# Mutational analysis of a minibinder against a Streptomyces restriction endonuclease

The target was a restriction endonuclease from Streptomyces, or possibly one domain of it. The site comprised a largely hydrophobic helical face, a second helical stretch, and neighbouring loops bearing charged side chains.

Target sequence: MTVLTAPSWSPPLGPSELAGVLTKLRQWTPYDGEAVLDDVGAVLDDVLPPQDVLADLAMRLSGHLARLADIAVATEAGQADPDADRLIRQARAVCAQQASVTQVPTMGQLRRLAWAVTELQERLTVLGCLRETA

Starting minibinder, 73 residues: QDLFAKAEGNYLYLIFSDGREVIIDSKVVSELLPDGKAFIEELKKRSNRNLTQEHIDKLIEIVEKYLEKLKNQ

Folding the sequences together gives this model.
């Protein structure tokens, strides 16, 4: 009996598969470290953000955290570094908790997001995983 | 979802954060683009898989031309 191979092997490319790849390529954006630092800074600054921006900040920080976790997995940072592996798992847990929140976030929730983003971003920077200069 | 690329042996690998790999014969890349061989050699030298916008633009060109080639068969 012949069965298609395990996940590490891809079938030959056809037009449908190539169109899907093209869609993913066109949706790609470069990592924006300045935006990440700005959003973390807004939460961790001495001046509290206005109440009417908290939901948007939570959304953006959750997106940053998810993106950093994706970068970490794709660059295999967790296989090379146990601290990165822990931070990836922590990041995914935090993202999952935030996805279930349906109300305006508290500052405590925002600070937890911001710290998770900071820790993962700093570790990936040390490991050389965030270099995107042309 | 994020995307990374590497070149090893005779193949260009596109690696997605969900674990999928898409594999393109490097000969095909060289036939599709005037600078395809140079692009493959650059990817072979990289130690990490993180991409720049320039890499993404080139990958888009490769996939568009490959899709066009298949449609003309």
């Amino acid at each position: 009996m012949t069965v298609l191979t395990a996940p590490s092997w891809s079938p030959p490319l056809g037009p449908s598969e190539l169109a899907g790849v093209l869609t993913k390529l066109r949706q790609w954006t470069p990592y924006d470290g300045e935006a990440v630092l700005d959003d973390v800074g807004a939460v961790l600054d001495d001046v509290l953000p206005p109440q009417d921006v908290l939901a948007d900040l939570a959304m953006r920080l959750s997106g940053h955290l998810a993106r950093l976790a994706d970068i970490a997995v794709a660059t295999e940072a967790g296989q090379a570094d146990p601290d990165a592996d822990r931070l990836i798992r922590q990041a995914r847990a935090v993202c999952a908790q935030q996805a279930s929140v349906t109300q305006v976030p508290t500052m405590g929730q925002l600070r937890r997001l911001a710290w998770a983003v900071t820790e993962l971003q700093e570790r990936l920077t040390v490991l050389g995983c965030l270099r995107e200069t042309a | 979802q994020d995307l990374f690329a590497k070149a090893e042996g005779n193949y260009l690998y596109l690696i997605f954060s969900d674990g999928r790999e898409v594999i393109i014969d490097s000969k095909v890349v060289s036939e599709l683009l005037p600078d395809g061989k140079a692009f493959i050699e650059e990817l072979k030298k990289r130690s990490n898989r993180n991409l720049t916008q320039e890499h993404i633009d080139k990958l888009i060109e490769i996939v568009e031309k490959y899709l066009e080639k298949l449609k003309n068969q």

In the starting design, the binder's third helix lay along target Leu18, Val21, Leu22, Leu25 and Trp28, while the loop preceding that helix reached target Glu76 and Cys129. All structures and binding outcomes were computed predictions rather than measurements. Each step mutated the best design so far, termed the template, and was compared with it.

## 1. F4L, R20E and R49E

The predicted interaction with the target benefited from F4L, R20E and R49E together, and this variant became the template. In the binder's third strand, Glu20 replaced a like-charge approach to target Lys24 with a salt bridge. In the loop, Arg49 had paired with target Glu76, whereas Glu49 paired with target Arg131 and touched Cys129. In the first strand, Leu4 kept phenylalanine's contact with target Ala74 but lost Ile71, which binder Asp2 now reached. This step alone could not apportion the credit.

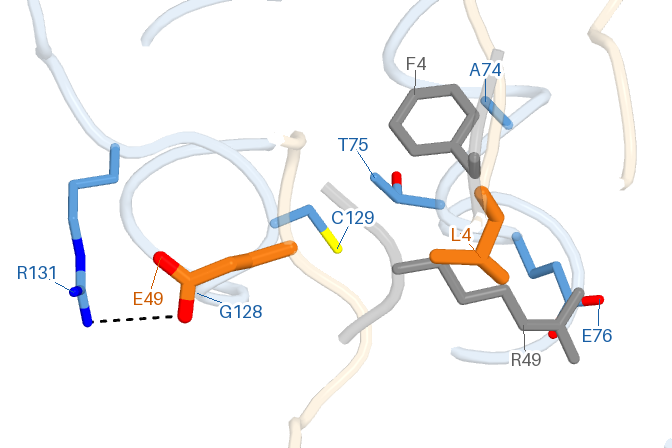
R49E and F4L near target Ala74, Glu76, Cys129 and Arg131, with the old binder laid onto the new pose, old side chains in gray, new ones in orange and target residues in blue. Each close-up shows one of several predicted models, with close polar atoms joined by dashes; some don't hold up in repeat predictions, and the text doesn't count them.

## 2. E20I, R46S and L67I

The binder carrying E20I, R46S and L67I underperformed the template in predicted binding and was discarded. Ile20 still touched target Lys24 but could not form a salt bridge. In the third helix, Leu67 had covered target Pro15, Leu18 and Ala19, while Ile67 reached only Leu18. Loop position 46 had no persistent contact before or after, although nearby binder Asn48 lost its hydrogen bond to target Glu76.

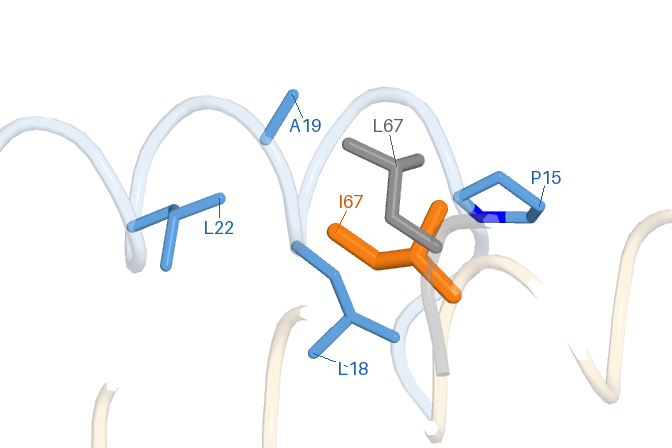
L67I beside target Pro15, Leu18, Ala19 and Leu22.

## 3. L67I

Applied alone, L67I was predicted to be neutral for binding, and the template was retained. The β-branched isoleucine again gave up target Pro15 and Ala19 while holding Leu18. Those two contacts appeared dispensable, suggesting that the previous decline arose from E20I, R46S or the combination of mutations.

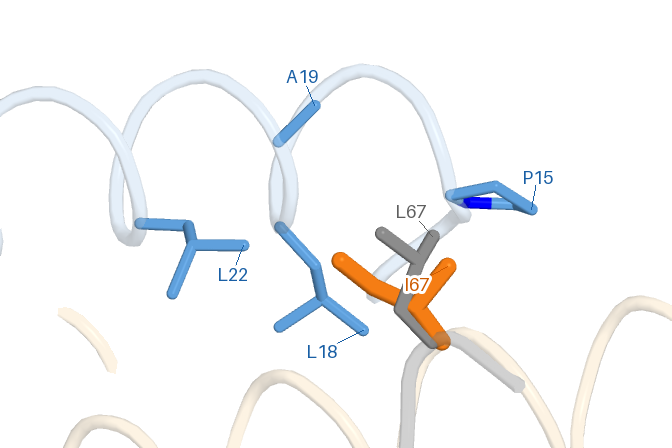
The single mutation L67I with target Pro15, Leu18, Ala19 and Leu22.

## 4. Y11F, N48S and E49F

Carrying Y11F, N48S and E49F, the binder formed a far weaker modelled interaction than the template, and none was kept. In the second strand, Phe11 lost tyrosine's contact with target Pro7. Asn48 had hydrogen-bonded to target Glu76 and the Thr75 backbone, but the shorter serine only grazed Thr75. Phe49 lay against target Gly128 and Cys129 without the Arg131 salt bridge, and binder Asn50 lost hydrogen bonds to the target backbone. Disruption of this polar loop was a plausible cause.

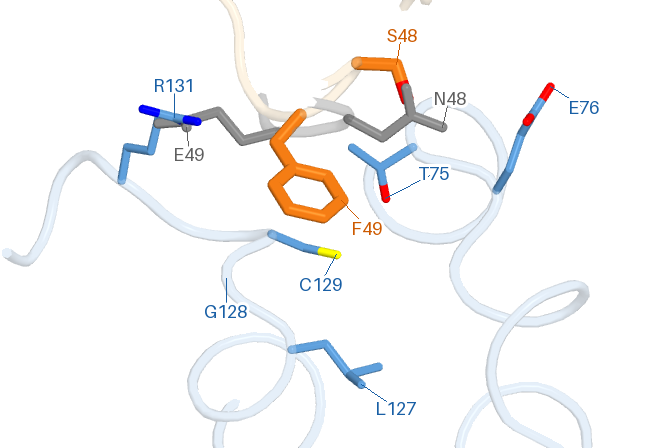
E49F and N48S near target Thr75, Glu76, Gly128, Cys129 and Arg131.

## 5. V63M

Judged against the template, V63M conferred no appreciable change in predicted binding and was not adopted. In the third helix, Val63 had nestled among target Leu18, Val21, Leu22 and Leu25. Methionine retained only Val21 and Leu22, while binder Ile24 gained target Leu13. The hydrophobic face seemed to tolerate some rearrangement of nonpolar contacts.

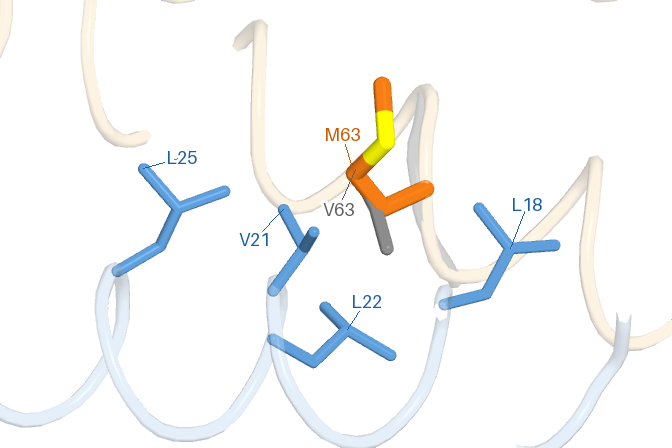
V63M among target Leu18, Val21, Leu22 and Leu25.

## 6. E49K

The computed interaction between the target and the E49K variant suffered, so Glu49 stayed. Lysine left target Cys129 and Arg131 for a salt bridge with Glu76 and a hydrogen bond to the Thr75 backbone. Binder Asn48 lost its bonds to those same partners, suggesting that the new contacts came at the expense of more useful ones.

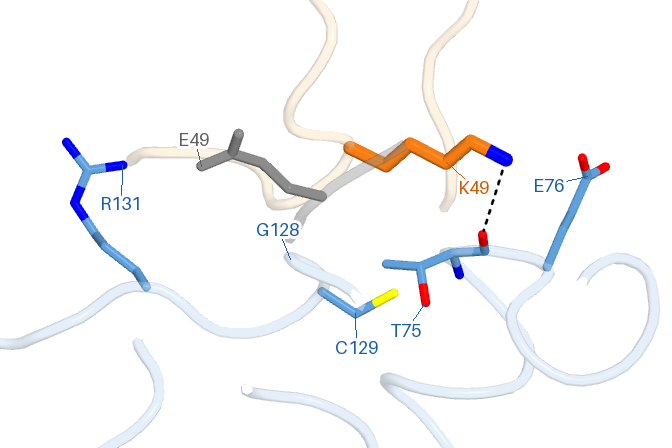
E49K with target Thr75, Glu76, Cys129 and Arg131.

## 7. E49R

The binder carrying E49R, a return to the starting residue, fell short of the template in predicted binding and was set aside. Arginine lost target Cys129 and Arg131 and merely brushed Thr75 and Gly128, while binder Asn48 again lost its hydrogen bonds. This reversion indicated that R49E had contributed in step 1, perhaps by removing a positive charge from the vicinity of target Arg131.

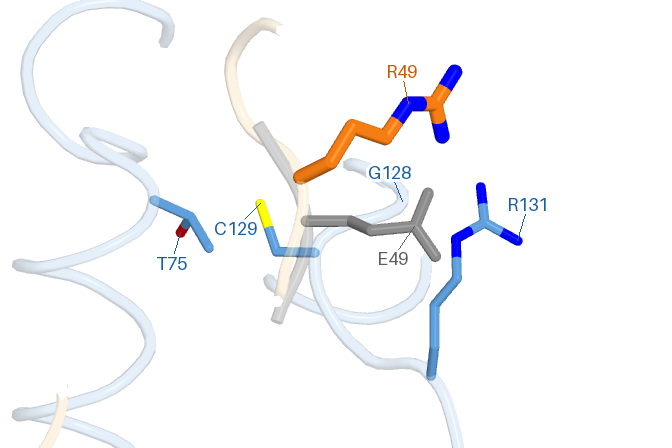
E49R with target Thr75, Gly128, Cys129 and Arg131.

## 8. Q53M

Q53M was predicted to be neutral for binding and was not carried forward. Early in the third helix, Gln53 had rested against target Trp28. Methionine preserved that contact and extended to Pro30, but the added nonpolar contact brought no evident advantage.

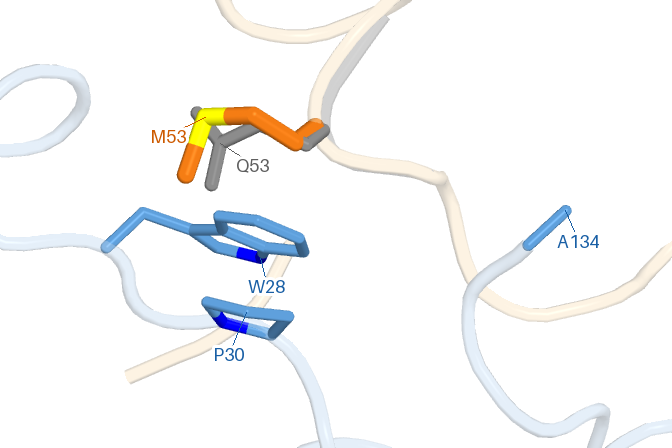
Q53M beside target Trp28 and Pro30.

## 9. V22I, L51F and L59H

With V22I, L51F and L59H, the modelled interaction was far weaker than that of the template, which was retained. Each position kept its partners: strand residue 22 met target Leu13 and Val21, loop residue 51 skimmed Trp28, and helix residue 59 met Leu25. Elsewhere, binder Leu3, Ile60 and Leu67 lost target Leu25, Leu22 and Ala19, respectively. A polar histidine may have suited the hydrophobic face poorly, but its effect could not be separated from the added bulk at 22 and 51.

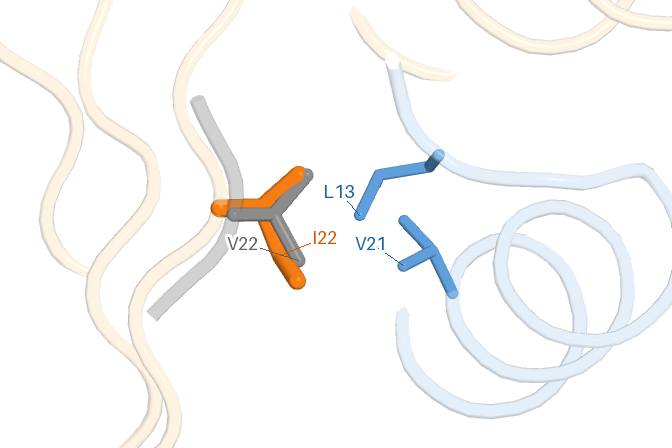
V22I against target Leu13 and Val21.

## 10. N48K

Relative to the template, N48K conferred diminished predicted binding and was rejected. Asparagine's hydrogen bonds to target Glu76 and the Thr75 backbone gave way to glancing contacts with these and nearby residues. Lysine formed no salt bridge with Glu76 despite its complementary charge, so hydrogen-bond geometry probably mattered more at this loop position.

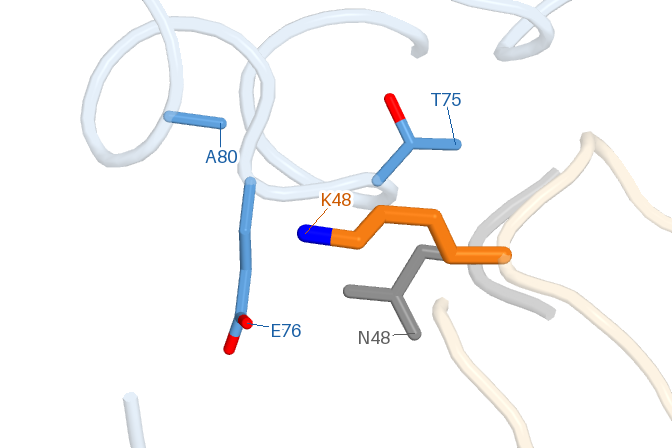
N48K near target Thr75, Glu76 and Ala80.

## 11. E20K

The predicted interaction was essentially unaffected by E20K, and the template kept Glu20. This strand position exchanged a salt bridge with target Lys24 for one with target Glu17. Having partners of both signs within reach may explain why the charge reversal was tolerated.

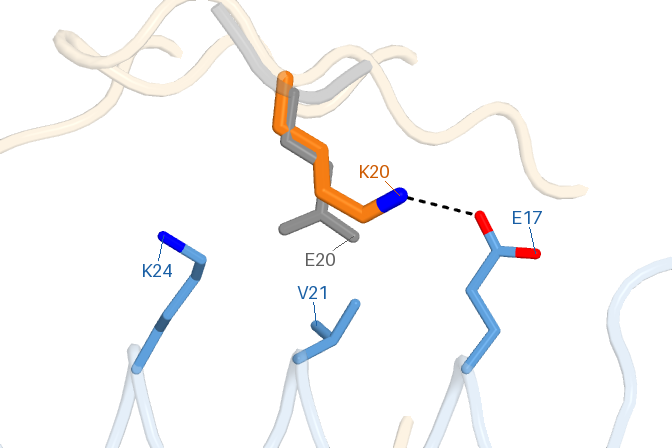
E20K with target Glu17, Val21 and Lys24.

## 12. S17F

The S17F binder underperformed the template in computed binding and was dropped. Loop residue Ser17 had touched target Asp70 and Val73, and phenylalanine added Ala74. However, binder Gln1 lost its backbone hydrogen bond to target Asp70, and binder Asp2 lost contact with Asp70 and Ile71. The aromatic ring may have crowded the binder's N-terminus away from this helix.

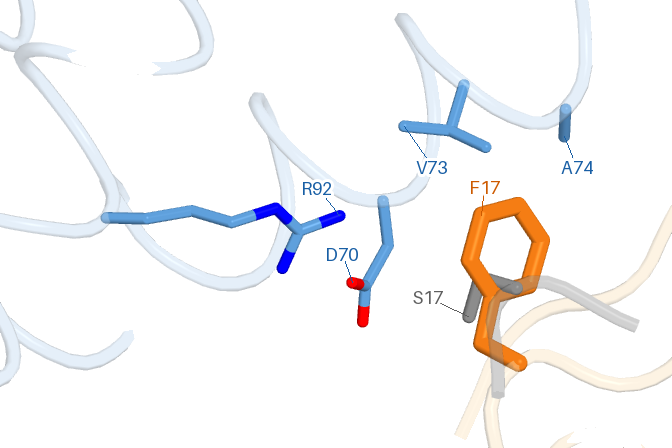
S17F beside target Asp70, Val73 and Ala74.

## 13. E21S

Applied to the template, E21S was predicted to be neutral for binding and was not retained. Neither glutamate nor serine at this third-strand position made a lasting target contact, consistent with the acidic side chain having contributed little.

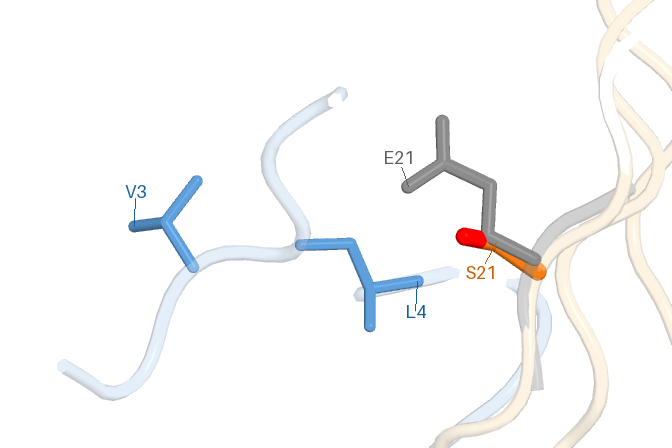
E21S with target Val3 and Leu4.

## 14. E49Q

Carrying E49Q, the binder formed a modelled interaction that roughly matched that of the template, which stayed in place. Glutamine lost the salt bridge but remained against target Cys129 and Arg131, and it hydrogen-bonded to the Gly128 backbone. Unlike lysine and arginine, it left the bonds of binder Asn48 intact. A negative charge therefore seemed unnecessary when a similarly shaped polar residue filled the position.

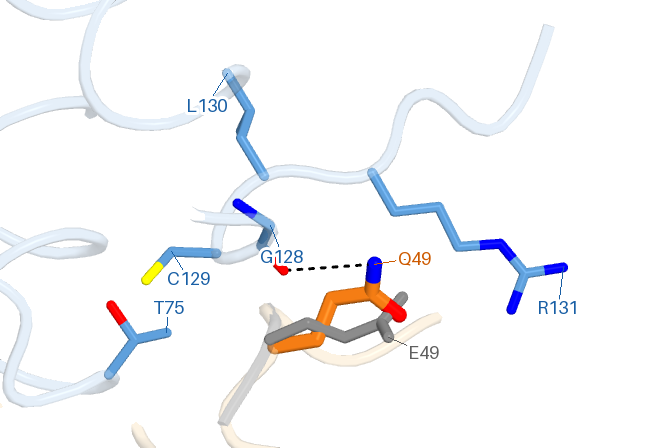
E49Q near target Gly128, Cys129 and Arg131.

## 15. N48G

Judged against the template, N48G conferred greatly diminished predicted binding and was discarded. Without a side chain, position 48 lost its hydrogen bonds to target Thr75 and Glu76. Binder Glu49 also lost target Cys129, and binder Tyr11 lost target Pro7. Glycine's flexibility may have compounded the damage by loosening the loop.

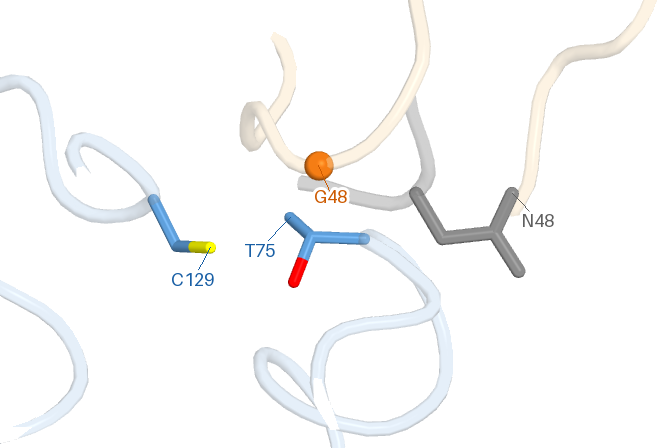
N48G near target Thr75 and Cys129, with the old binder laid onto the new pose.

## 16. E8Q

The computed interaction between the target and the E8Q variant was largely unaffected, and Glu8 was kept. In the first strand, glutamate had lacked a stable partner, whereas glutamine touched target Leu4. This contact near the target's N-terminus apparently added little.

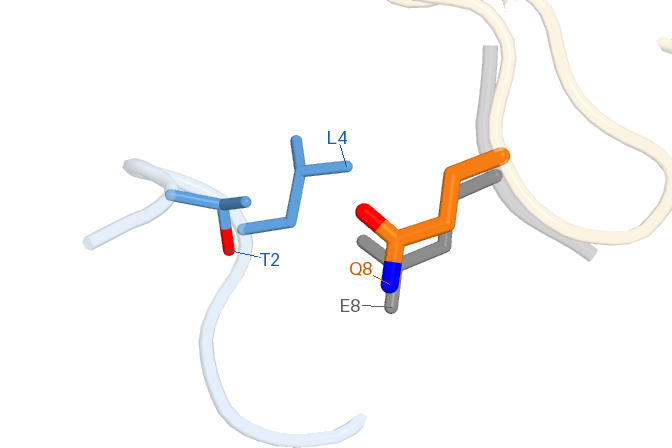
E8Q with target Thr2 and Leu4.

## 17. E21R

The binder carrying E21R outperformed the template in predicted binding and replaced it. Neither side chain held a persistent target contact in this comparison, so the contacts did not explain the gain. Because serine had been neutral at this strand position, the benefit probably reflected arginine itself more than removal of the acid.

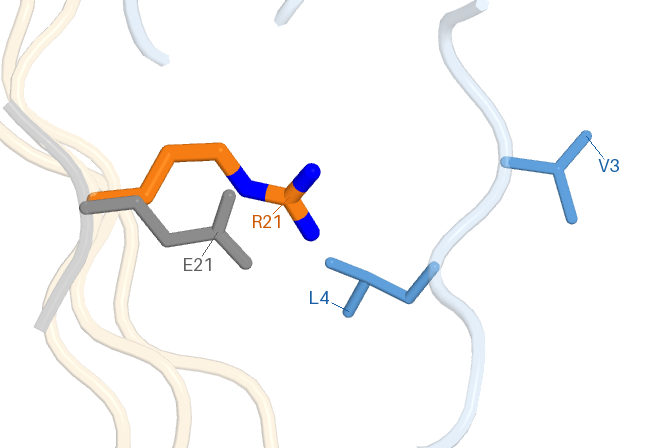
E21R with target Val3 and Leu4.

## 18. L51P

L51P was predicted to be beneficial for binding and entered the template. Leu51 had only grazed target Trp28, whereas proline settled against it. Binder Leu3 also gained Trp28, and binder Thr52 reached target Arg131. Proline's rigid ring may have shaped the loop just before the third helix while offering a compact surface to the indole. Binder Asn48 lost its hydrogen bond to target Glu76, suggesting that this bond was not essential.

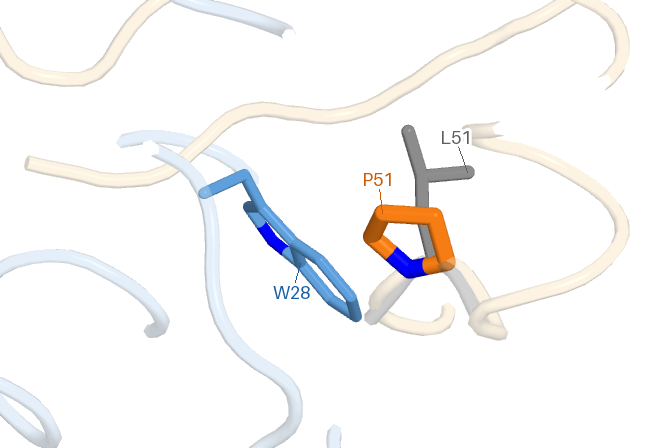
L51P beside target Trp28.

## 19. I23L, N48M and I56Y

With I23L, N48M and I56Y, the binder formed a far weaker predicted interaction than the template, and all were rejected. Strand residue 23 shifted from target Pro7 to Trp9. In the third helix, Tyr56 kept isoleucine's contact with target Trp28, hydrogen-bonded to it and added Leu25. Met48 lost the hydrogen bond to the target Thr75 backbone, and binder Gln1 lost its bond to target Asp70. Earlier results at position 48 made N48M a likely contributor, although it was not tested alone.

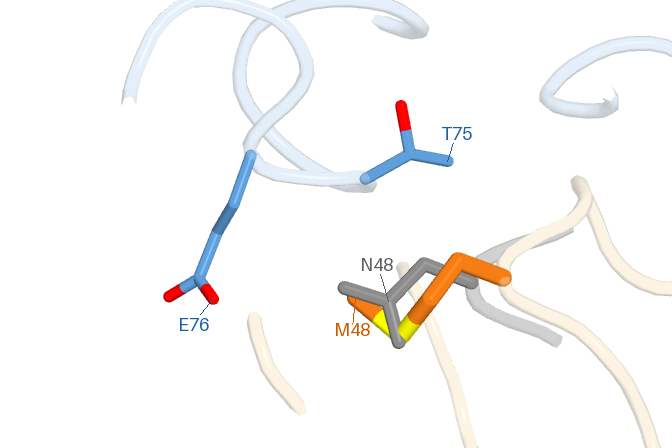
N48M near target Thr75 and Glu76.

## The final design and the target's preferences

The best design was the template from step 18, which carried F4L, R20E, E21R, R49E and L51P and was predicted to bind far better than the starting design.

Final sequence: QDLLAKAEGNYLYLIFSDGERVIIDSKVVSELLPDGKAFIEELKKRSNENPTQEHIDKLIEIVEKYLEKLKNQ

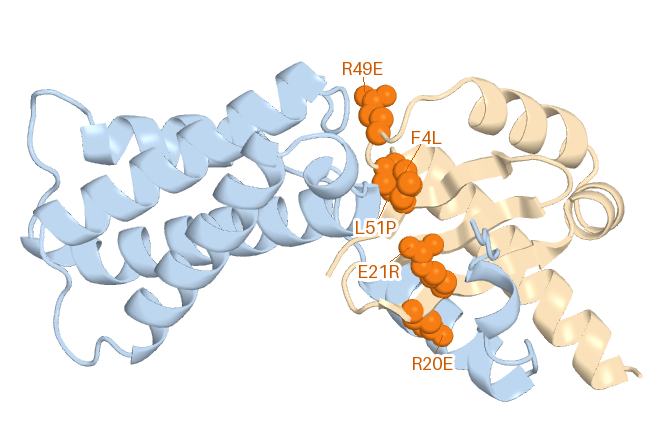
The whole final complex, with the target in pale blue, the binder in pale orange and side chains that differ from the start as orange spheres.

The final interface was modelled with confidence. Binder Leu59, Ile60, Val63, Tyr66, Leu67 and Leu70 covered the target's hydrophobic face from Pro15 to Leu25, while binder Leu3, Pro51, Gln53 and Ile56 surrounded target Trp28. The predictions favored keeping this surface largely nonpolar, with proline at 51. Isoleucine at 67 and methionine at 53 or 63 were tolerated without gain, whereas histidine at 59 and tyrosine at 56 appeared only in strongly disfavored combinations.

On the third strand, the predictions accepted glutamate or lysine at 20 and favored arginine at 21. In the final model Arg21 formed a salt bridge with target Glu76, a possible reason for its benefit, although this pairing was not evident when the mutation was introduced. At loop position 17, a small serine was preferred to a bulky phenylalanine.

The clearest preferences lay in the loop before the third helix, where binder Asn48 and Asn50 hydrogen-bonded to the target backbone. Every variant lacking Asn48 fared worse. The predictions thus favored asparagine at 48, directed toward target Thr75, and glutamate or glutamine at 49 beside target Arg131, while disfavoring glycine or lysine at 48 and a positive charge at 49.